An exposed strand on a protein surface poses a mixed chemical problem: its backbone offers hydrogen bonds that demand exact alignment, while its side chains set charges beside nonpolar groups, and a binder must give each a partner that compensates for the water it displaces. Such a site was presented by a lipoprotein SmpA/OmlA domain-containing protein from Prevotellaceae. All structures and outcomes described here came from computer prediction, with none measured in the laboratory.

The target sequence, possibly a single domain of the protein, was: MMSGKTLDRIELGQTKDEVRAIMKGSPDNKRFTETTEQWEYKRYVNLEYKIILIDFYQGRVVSFNMLDDRLLPPPPSITIGAGYSN

The starting design was a minibinder of 92 residues: SEREWDEASDQFRDGLEFAAANSPKSRGLSAAFLKRDGRRYLEIYDRGRLIAVVPARDVLRRLPRLRRIARNRDARGFLRLLREMAREAARQ

Predicted starting complex, target first:
Amino acid sequence: MMSGKTLDRIELGQTKDEVRAIMKGSPDNKRFTETTEQWEYKRYVNLEYKIILIDFYQGRVVSFNMLDDRLLPPPPSITIGAGYSN
Amino acid sequence: SEREWDEASDQFRDGLEFAAANSPKSRGLSAAFLKRDGRRYLEIYDRGRLIAVVPARDVLRRLPRLRRIARNRDARGFLRLLREMAREAARQ
């Protein structure tokens, strides 16, 4: 689980290495063009499952967005292993 | 591995950048390094159209070549590799 205070440390102009350090790891998904790059982290923040999008231009943060996605699968847990079969 | 996957994505990102700088025809290419249901794969787009879905094993098999392409900033080599992966994925 990640605190909201951790996410407050993400700031415009930070490098990719700085974002990795704050987020304590690599993104789950990366999307990029020849000039832009977007990182996607899927994390629990204050007990809610969030999609965190961080956009980079020339290696620096230019935007930060957080989306509420309560329809994503739960983290690996007892629910996944306890009852799922076809 | 995750480390190799991260490296492949960095090398591929660099490839897109230097290919676009050296060839206007390569502009409009984009890519996504994704994880879904525990499996990793690469999507390649040309001007917004999905042209390939490449499983991680096929991307990682080419990591030594990606490394050489990046070291040499070989834009044409990158585009050849990309077309190879797209053709191989189409046979799946």

The binder's first strand ran alongside the target's, with backbone hydrogen bonds from binder A31, F33 and K35 to target F32, K30 and N29, respectively. The binder's first helix laid F12, R13 and L16 against the ring of target F32, and formed salt bridges from D10 to target K30 and from R13 to target E37. Each trial mutated the binder and was compared with the reference, the best design up to that point, which was replaced only if the variant ranked higher.

Trial 1 made the strand mutation L34S, and the variant ranked far lower than the reference. The leucine had rested against target N29, whereas the serine only grazed D28 and N29. The small polar side chain probably left too little surface to cover this part of the target.

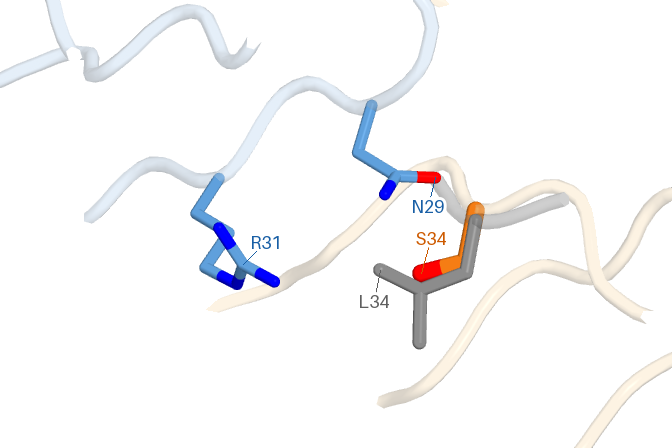
L34S is shown beside target N29 and R31, with the old side chain gray, the new one orange and the target's residues blue. Here and below, any dashes link polar atoms that lie close in one sampled model; some don't hold up in repeat predictions, and the text doesn't count them.

In trial 2, A31K also ranked far lower. The alanine had touched target F32 and hydrogen-bonded to it through the backbone. With lysine, no reliable placement of the binder emerged, so its contacts could not be read. A long, charged side chain may have been hard to accommodate beside the aromatic ring.

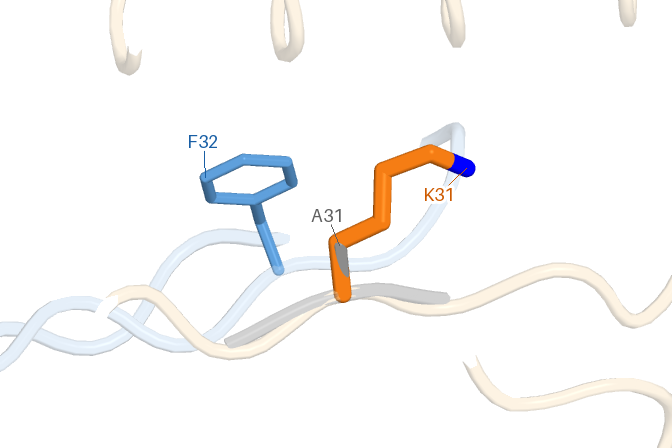
A31K is shown near target F32, with the variant laid onto the earlier design's pose.

F33I, in trial 3, dropped the design far down the ranking. Like the phenylalanine, the isoleucine bonded to the backbone of target K30 and touched F32, and binder D10 even gained a salt bridge to target R20. These contacts did not explain the loss, though a branched aliphatic group may have fitted less well than a flat ring.

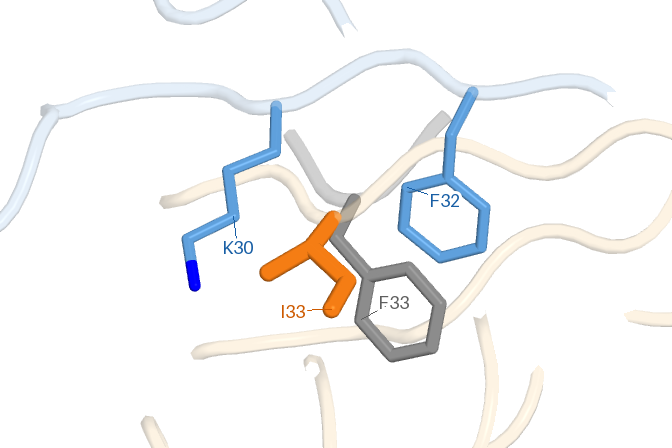
F33I is shown with target K30 and F32.

Trial 4 introduced L16R into the helix and ranked far lower. The arginine touched target E34 and hydrogen-bonded to its backbone, but abandoned the leucine's contact with target F32. Binder A20 also lost touch with E34. A new polar bond was apparently poor compensation for nonpolar cover over the ring.

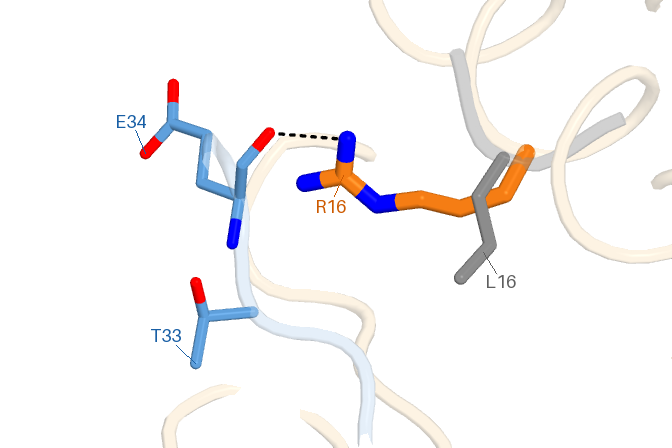
L16R is shown with target T33 and E34, with the old binder laid onto the new pose.

With L16N, in trial 5, the design ranked lower. Asparagine is close to leucine in shape but polar, and it merely brushed target F32, T33 and E34. This again suggested that the position needed firm hydrophobic contact with F32.

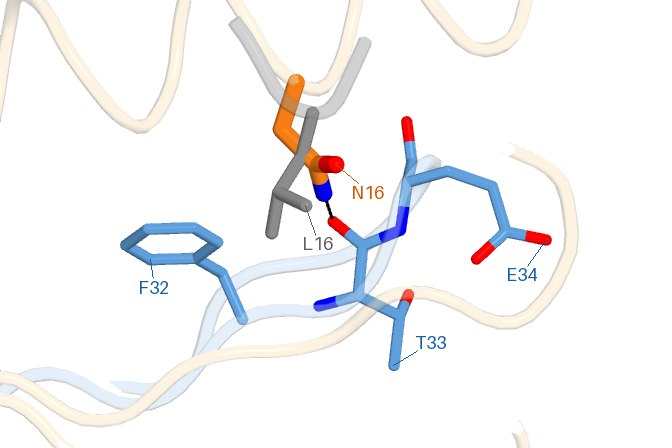
L16N is shown with target F32, T33 and E34.

Trial 6 tested L34W, which ranked far lower. The tryptophan lay against target N29 just as the leucine had, so the contacts gave no clear cause. Taken with the serine result, this suggested a preference for a nonpolar side chain of moderate size.

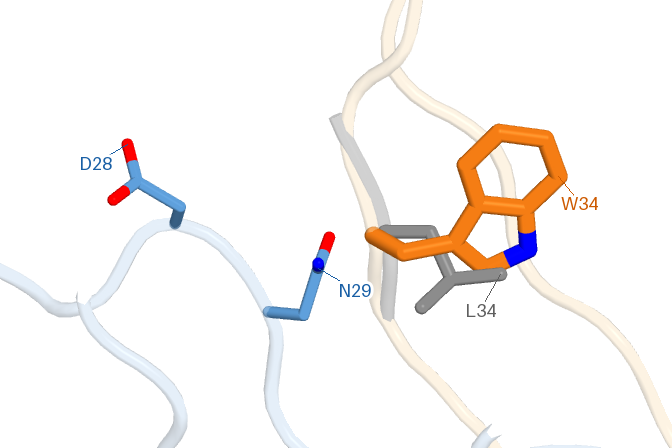
L34W is shown with target D28 and N29, with the old binder laid onto the new pose.

A far lower rank followed F33N in trial 7. The backbone bond to target K30 survived, but the side chain now leaned on K30 and no longer on F32. Binder S9 lost its hydrogen bond to K30, and R13 its close fit against target E37. New links from binder D6 to target R20 and from binder R40 to the backbone of target D28 did not rescue the design, consistent with a need for the aromatic ring at position 33.

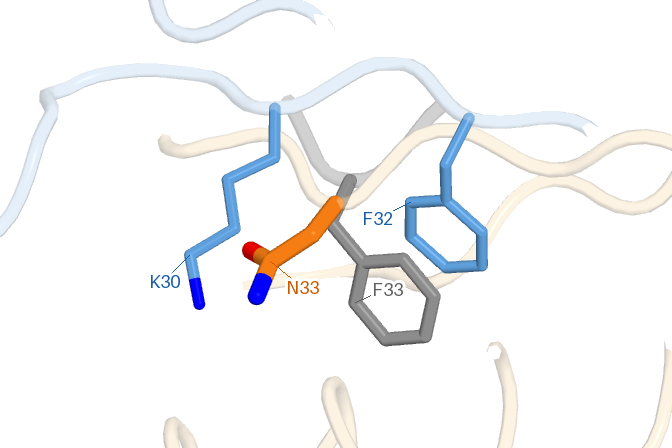
F33N is shown with target K30 and F32.

Trial 8 combined R13H in the helix with A32L in the strand, and the pair ranked far lower. The histidine stayed against target F32 and bonded to the backbone of T33 and T36, but an ordinary hydrogen bond replaced the arginine's salt bridge to E37. The leucine touched target R31, as the alanine had. Among other shifts, binder F12 lost contact with target F32 while S9 gained it. The damage could not be assigned to either mutation alone.

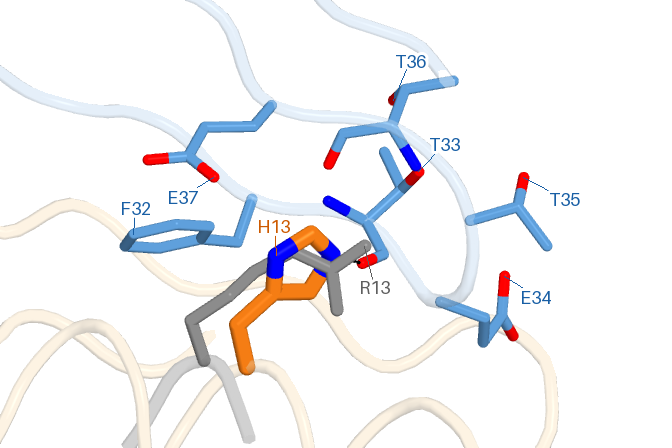
R13H is shown with target F32 and the stretch from T33 to E37.

In trial 9, S26A and L29F together ranked higher. In the binder's loop, the serine had made no consistent contact and the alanine only skimmed target E34. In the strand, the phenylalanine was as marginal to target T33 and E34 as the leucine had been. Between them, however, binder G28 gained a backbone hydrogen bond to E34. The pair may have settled the loop into a better shape, although their contributions were not separated. Both were carried forward in the new reference.

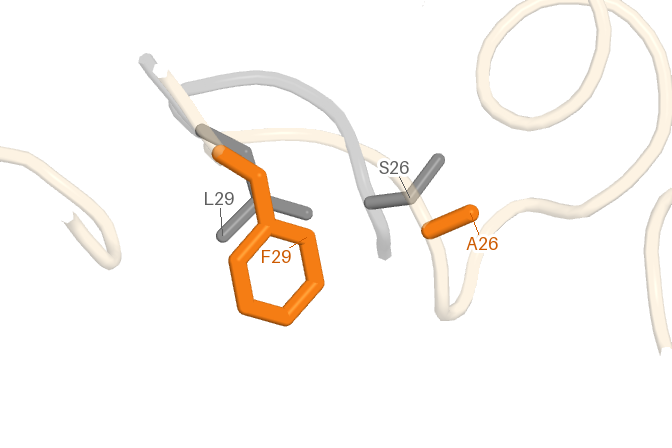
L29F and S26A are shown, with no target residue close enough to be drawn.

R13F ranked lower than this new reference in trial 10. The ring lay against target F32, T36 and E37, and binder R27 picked up contact with target E34. Phenylalanine, however, could supply neither the salt bridge to E37 nor the hydrogen bonds to the backbone of T33 and E34, which probably accounted for the decline.

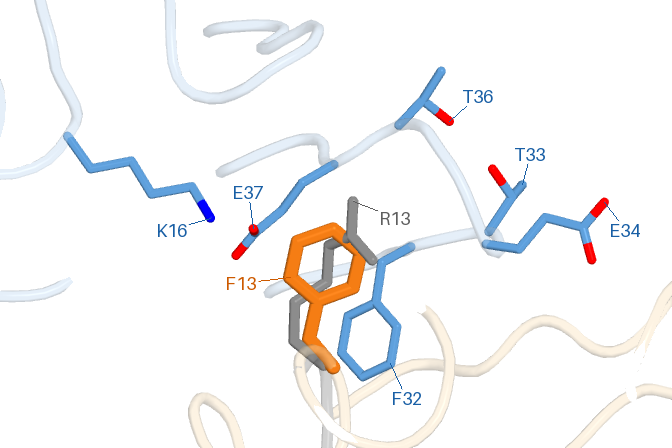
R13F is shown with target K16, F32, T33, E34, T36 and E37, with the old binder laid onto the new pose.

Trial 11 paired D6K with G28A and ranked far lower. In the reference, the helix aspartate had a hydrogen bond to target S26 and a salt bridge to K30. The lysine had neither and brought its positive charge up against target R20. In the loop, the alanine lost the glycine's backbone bond to target E34. Charge repulsion, a less flexible loop or both could have been responsible.

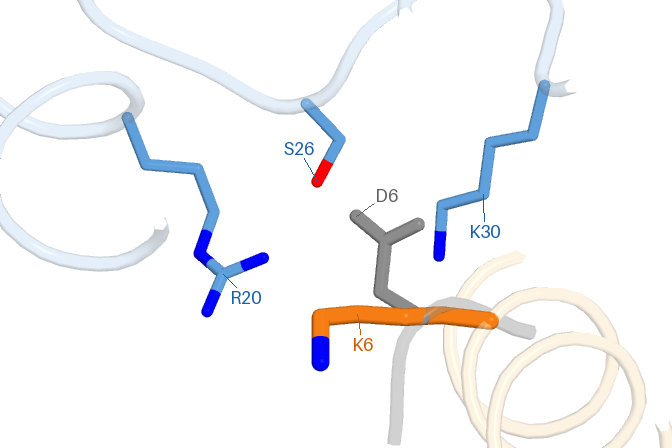
D6K is shown with target R20, S26 and K30.

Trial 12 reversed a charge on the helix with E17R, and the design ranked higher. The glutamate had hardly reached target E34, itself acidic. The arginine lay along E34 and T35 and hydrogen-bonded to the backbone of T33, E34 and T36. Binder R13 gave up its own bonds to that backbone but kept its salt bridge to target E37. Arginine's long reach and hydrogen-bond donors appeared well suited to the carbonyl oxygens of this loop. E17R joined S26A and L29F in the reference.

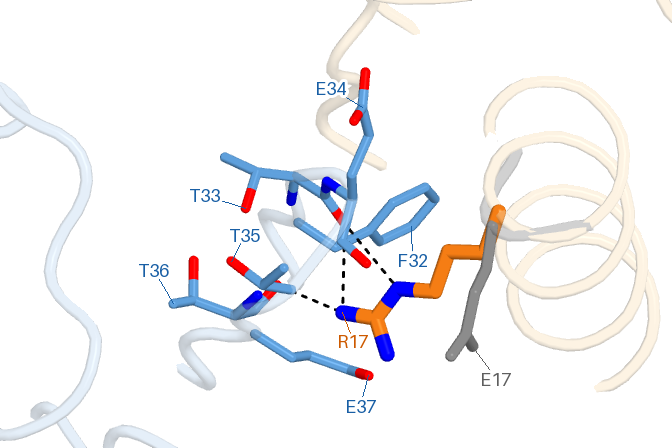
E17R is shown with target F32 through E37, with the old binder laid onto the new pose.

R13I, in trial 13, ranked lower. The isoleucine touched target F32 and E37 and removed a positive charge from the vicinity of target K16, but it sacrificed the salt bridge to E37. Since R17 now served the loop backbone, the result pointed to the value of that charge pair, which every replacement of R13 had lost.

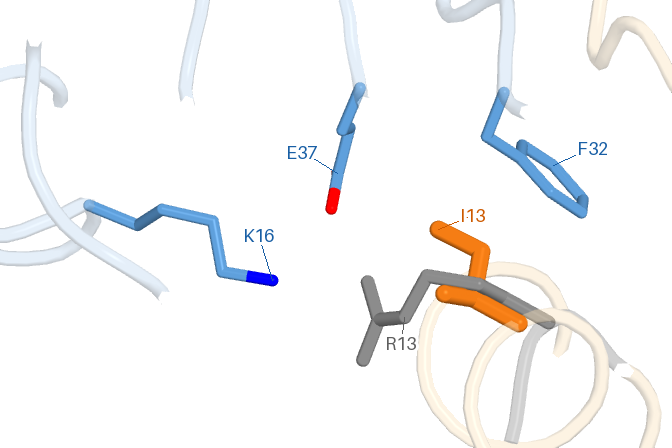
R13I is shown with target K16, F32 and E37.

In trial 14, A20L with K35T ranked far lower. The helix leucine touched target E34, as the alanine had, and the strand threonine kept the bond to target N29 while adding hydrogen bonds to the backbone of D28. Yet binder L16 and G28 lost their contacts with target E34, and binder S30 parted from target T33. Gains at one end of the site seemed outweighed by losses at the other, though neither mutation was tested alone.

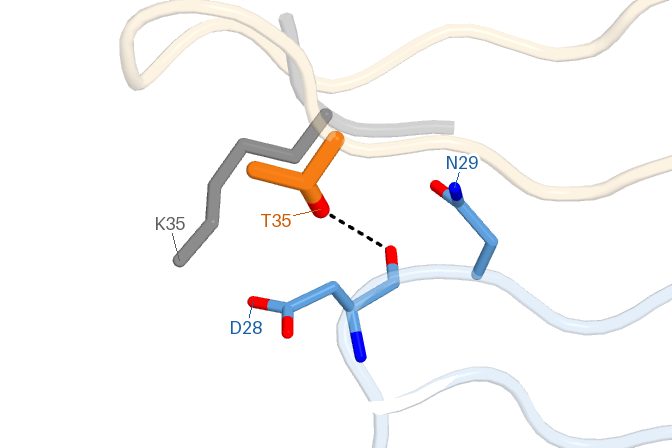
K35T is shown with target D28 and N29.

The combination of S9L and A31F ranked lower in trial 15. The phenylalanine preserved the alanine's contacts with target F32, while the leucine exchanged the serine's hydrogen bond to target K30 for nonpolar contact with K30 and F32. Binder D10 lost its salt bridge to K30, D6 its bond to target S26, and R17 its bond to target T33. Binder R13 and R17 also lay near the positive charges of target K30 and K16, respectively. The combined bulk may have disturbed the polar network.

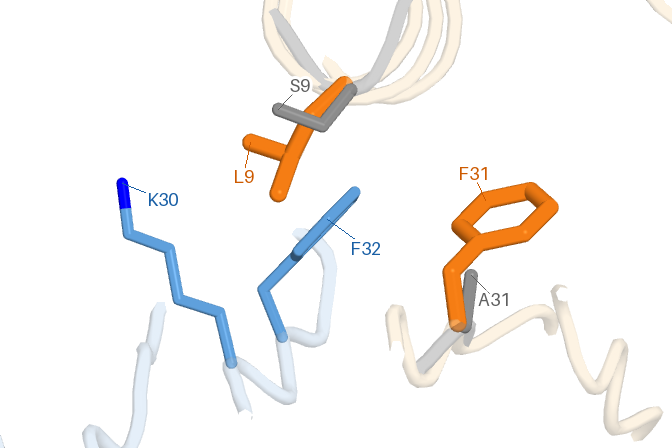
A31F and S9L are shown with target K30 and F32, with the old binder laid onto the new pose.

Trial 16 made D10E and F33M, which together ranked far lower. The longer acid switched its salt bridge from target K30 to K16 and came near the negative charge of E37. The methionine retained the phenylalanine's contacts with target K30 and F32. Meanwhile, binder R17 lost its bonds to target T33 and E34, and L16 its contact with E34. Two chemically conservative mutations thus rearranged the helix contacts, with their individual shares unknown.

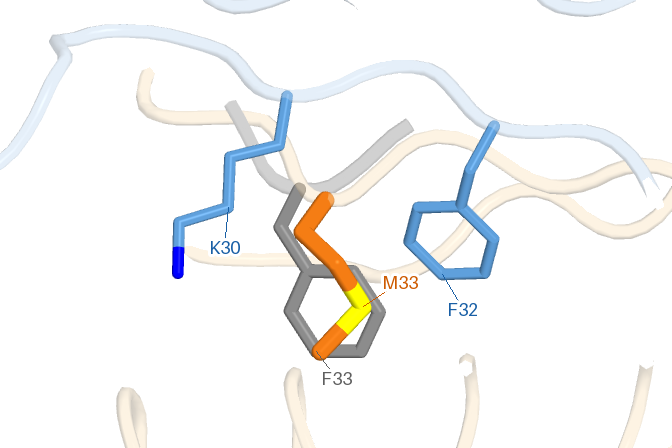
F33M is shown with target K30 and F32.

The loop mutation R27Y ranked lower in trial 17. The tyrosine settled against target E34, which the arginine had only brushed, so the extra contact did not explain the outcome. Losing a positive charge near that glutamate was one possible cause.

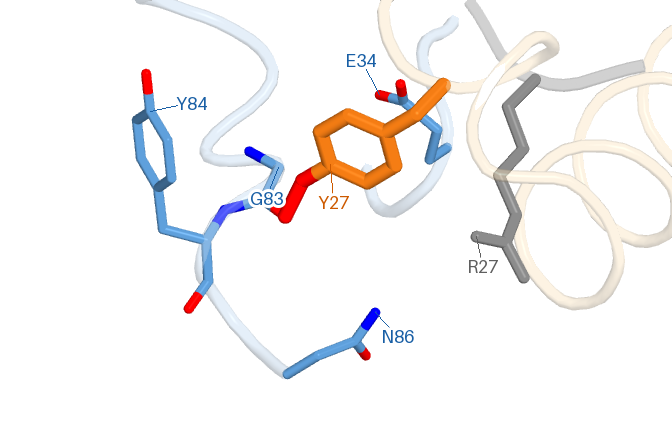
R27Y is shown with target E34, G83, Y84 and N86.

In trial 18, D6G ranked about level with the reference and was not kept. The glycine lost the hydrogen bond to target S26 and scarcely reached K30, suggesting that the aspartate's contact was dispensable. By inference, the drop in trial 11 owed more to the added lysine or to G28A than to removal of the acid.

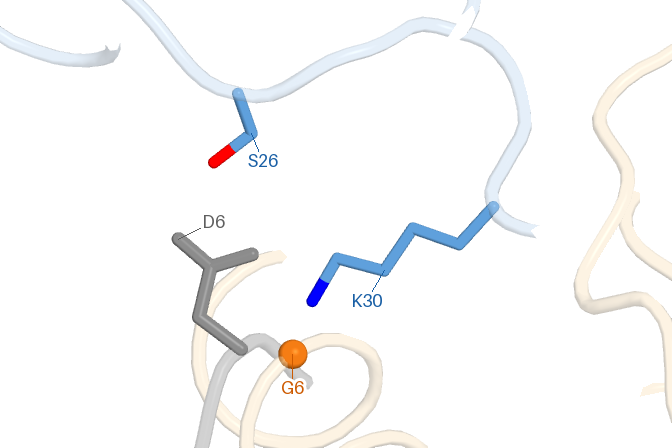
D6G is shown with target S26 and K30.

L16F ranked far lower in trial 19. The phenylalanine touched target F32 and E34, as the leucine did in the reference, but binder D10 lost its salt bridge to target K30 and R17 its bonds to T33 and E34. The larger ring may have nudged the helix out of position. Alongside the arginine and asparagine results, this implied that position 16 was sensitive to size as well as polarity.

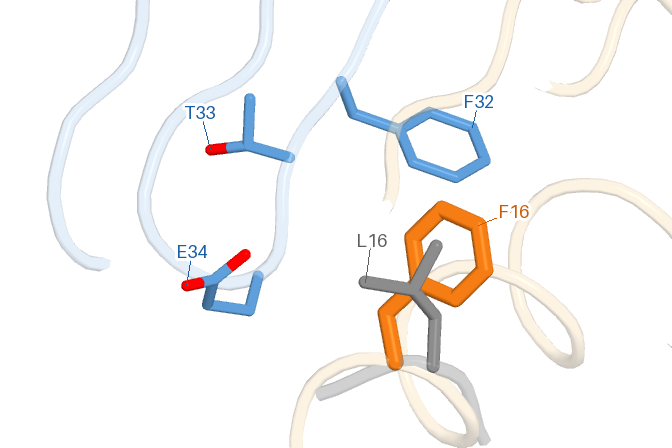
L16F is shown with target F32, T33 and E34, with the old binder laid onto the new pose.

The best design overall carried E17R, S26A and L29F. It ranked far higher than the starting design, and its interface was predicted with confidence.

Its sequence was: SEREWDEASDQFRDGLRFAAANSPKARGFSAAFLKRDGRRYLEIYDRGRLIAVVPARDVLRRLPRLRRIARNRDARGFLRLLREMAREAARQ

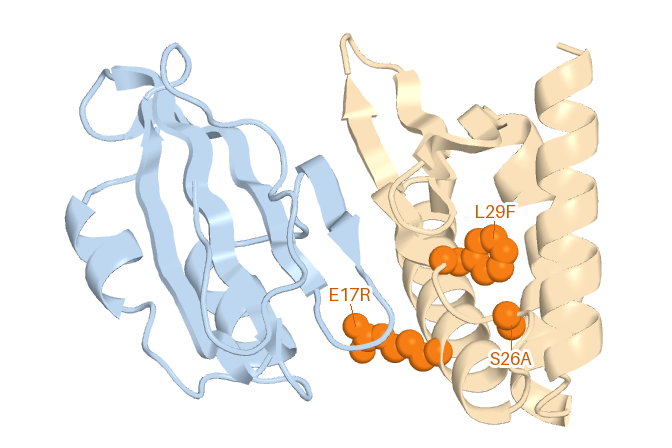
The whole final complex is shown with the target pale blue, the binder pale orange and the side chains that differ from the start as orange spheres.

The predictions favored a binder that paired its backbone with the target's strand through positions 31, 33 and 35, and surrounded target F32 with the nonpolar side chains of F12, L16, A31 and F33. Shape mattered within this group: leucine at 16 and phenylalanine at 33 outranked every alternative tried, as did leucine at 34, against target N29.

Around that core, the predictions favored arginine at 13 to pair with target E37 and arginine at 17 to bond to the backbone of the T33 to T36 loop. The best design also retained S9 and D10 facing target K30, and had A26 and F29 flanking a G28 that bonded to target E34, although these were tested only in pairs. The side chain of D6 appeared optional. The changes to avoid, on these predictions, were polar or oversized side chains at 16 and 34, lysine at 31, loss of the ring at 33 or of the positive charge at 13, tyrosine at 27, and new contacts gained at the expense of those around target K30 and E34.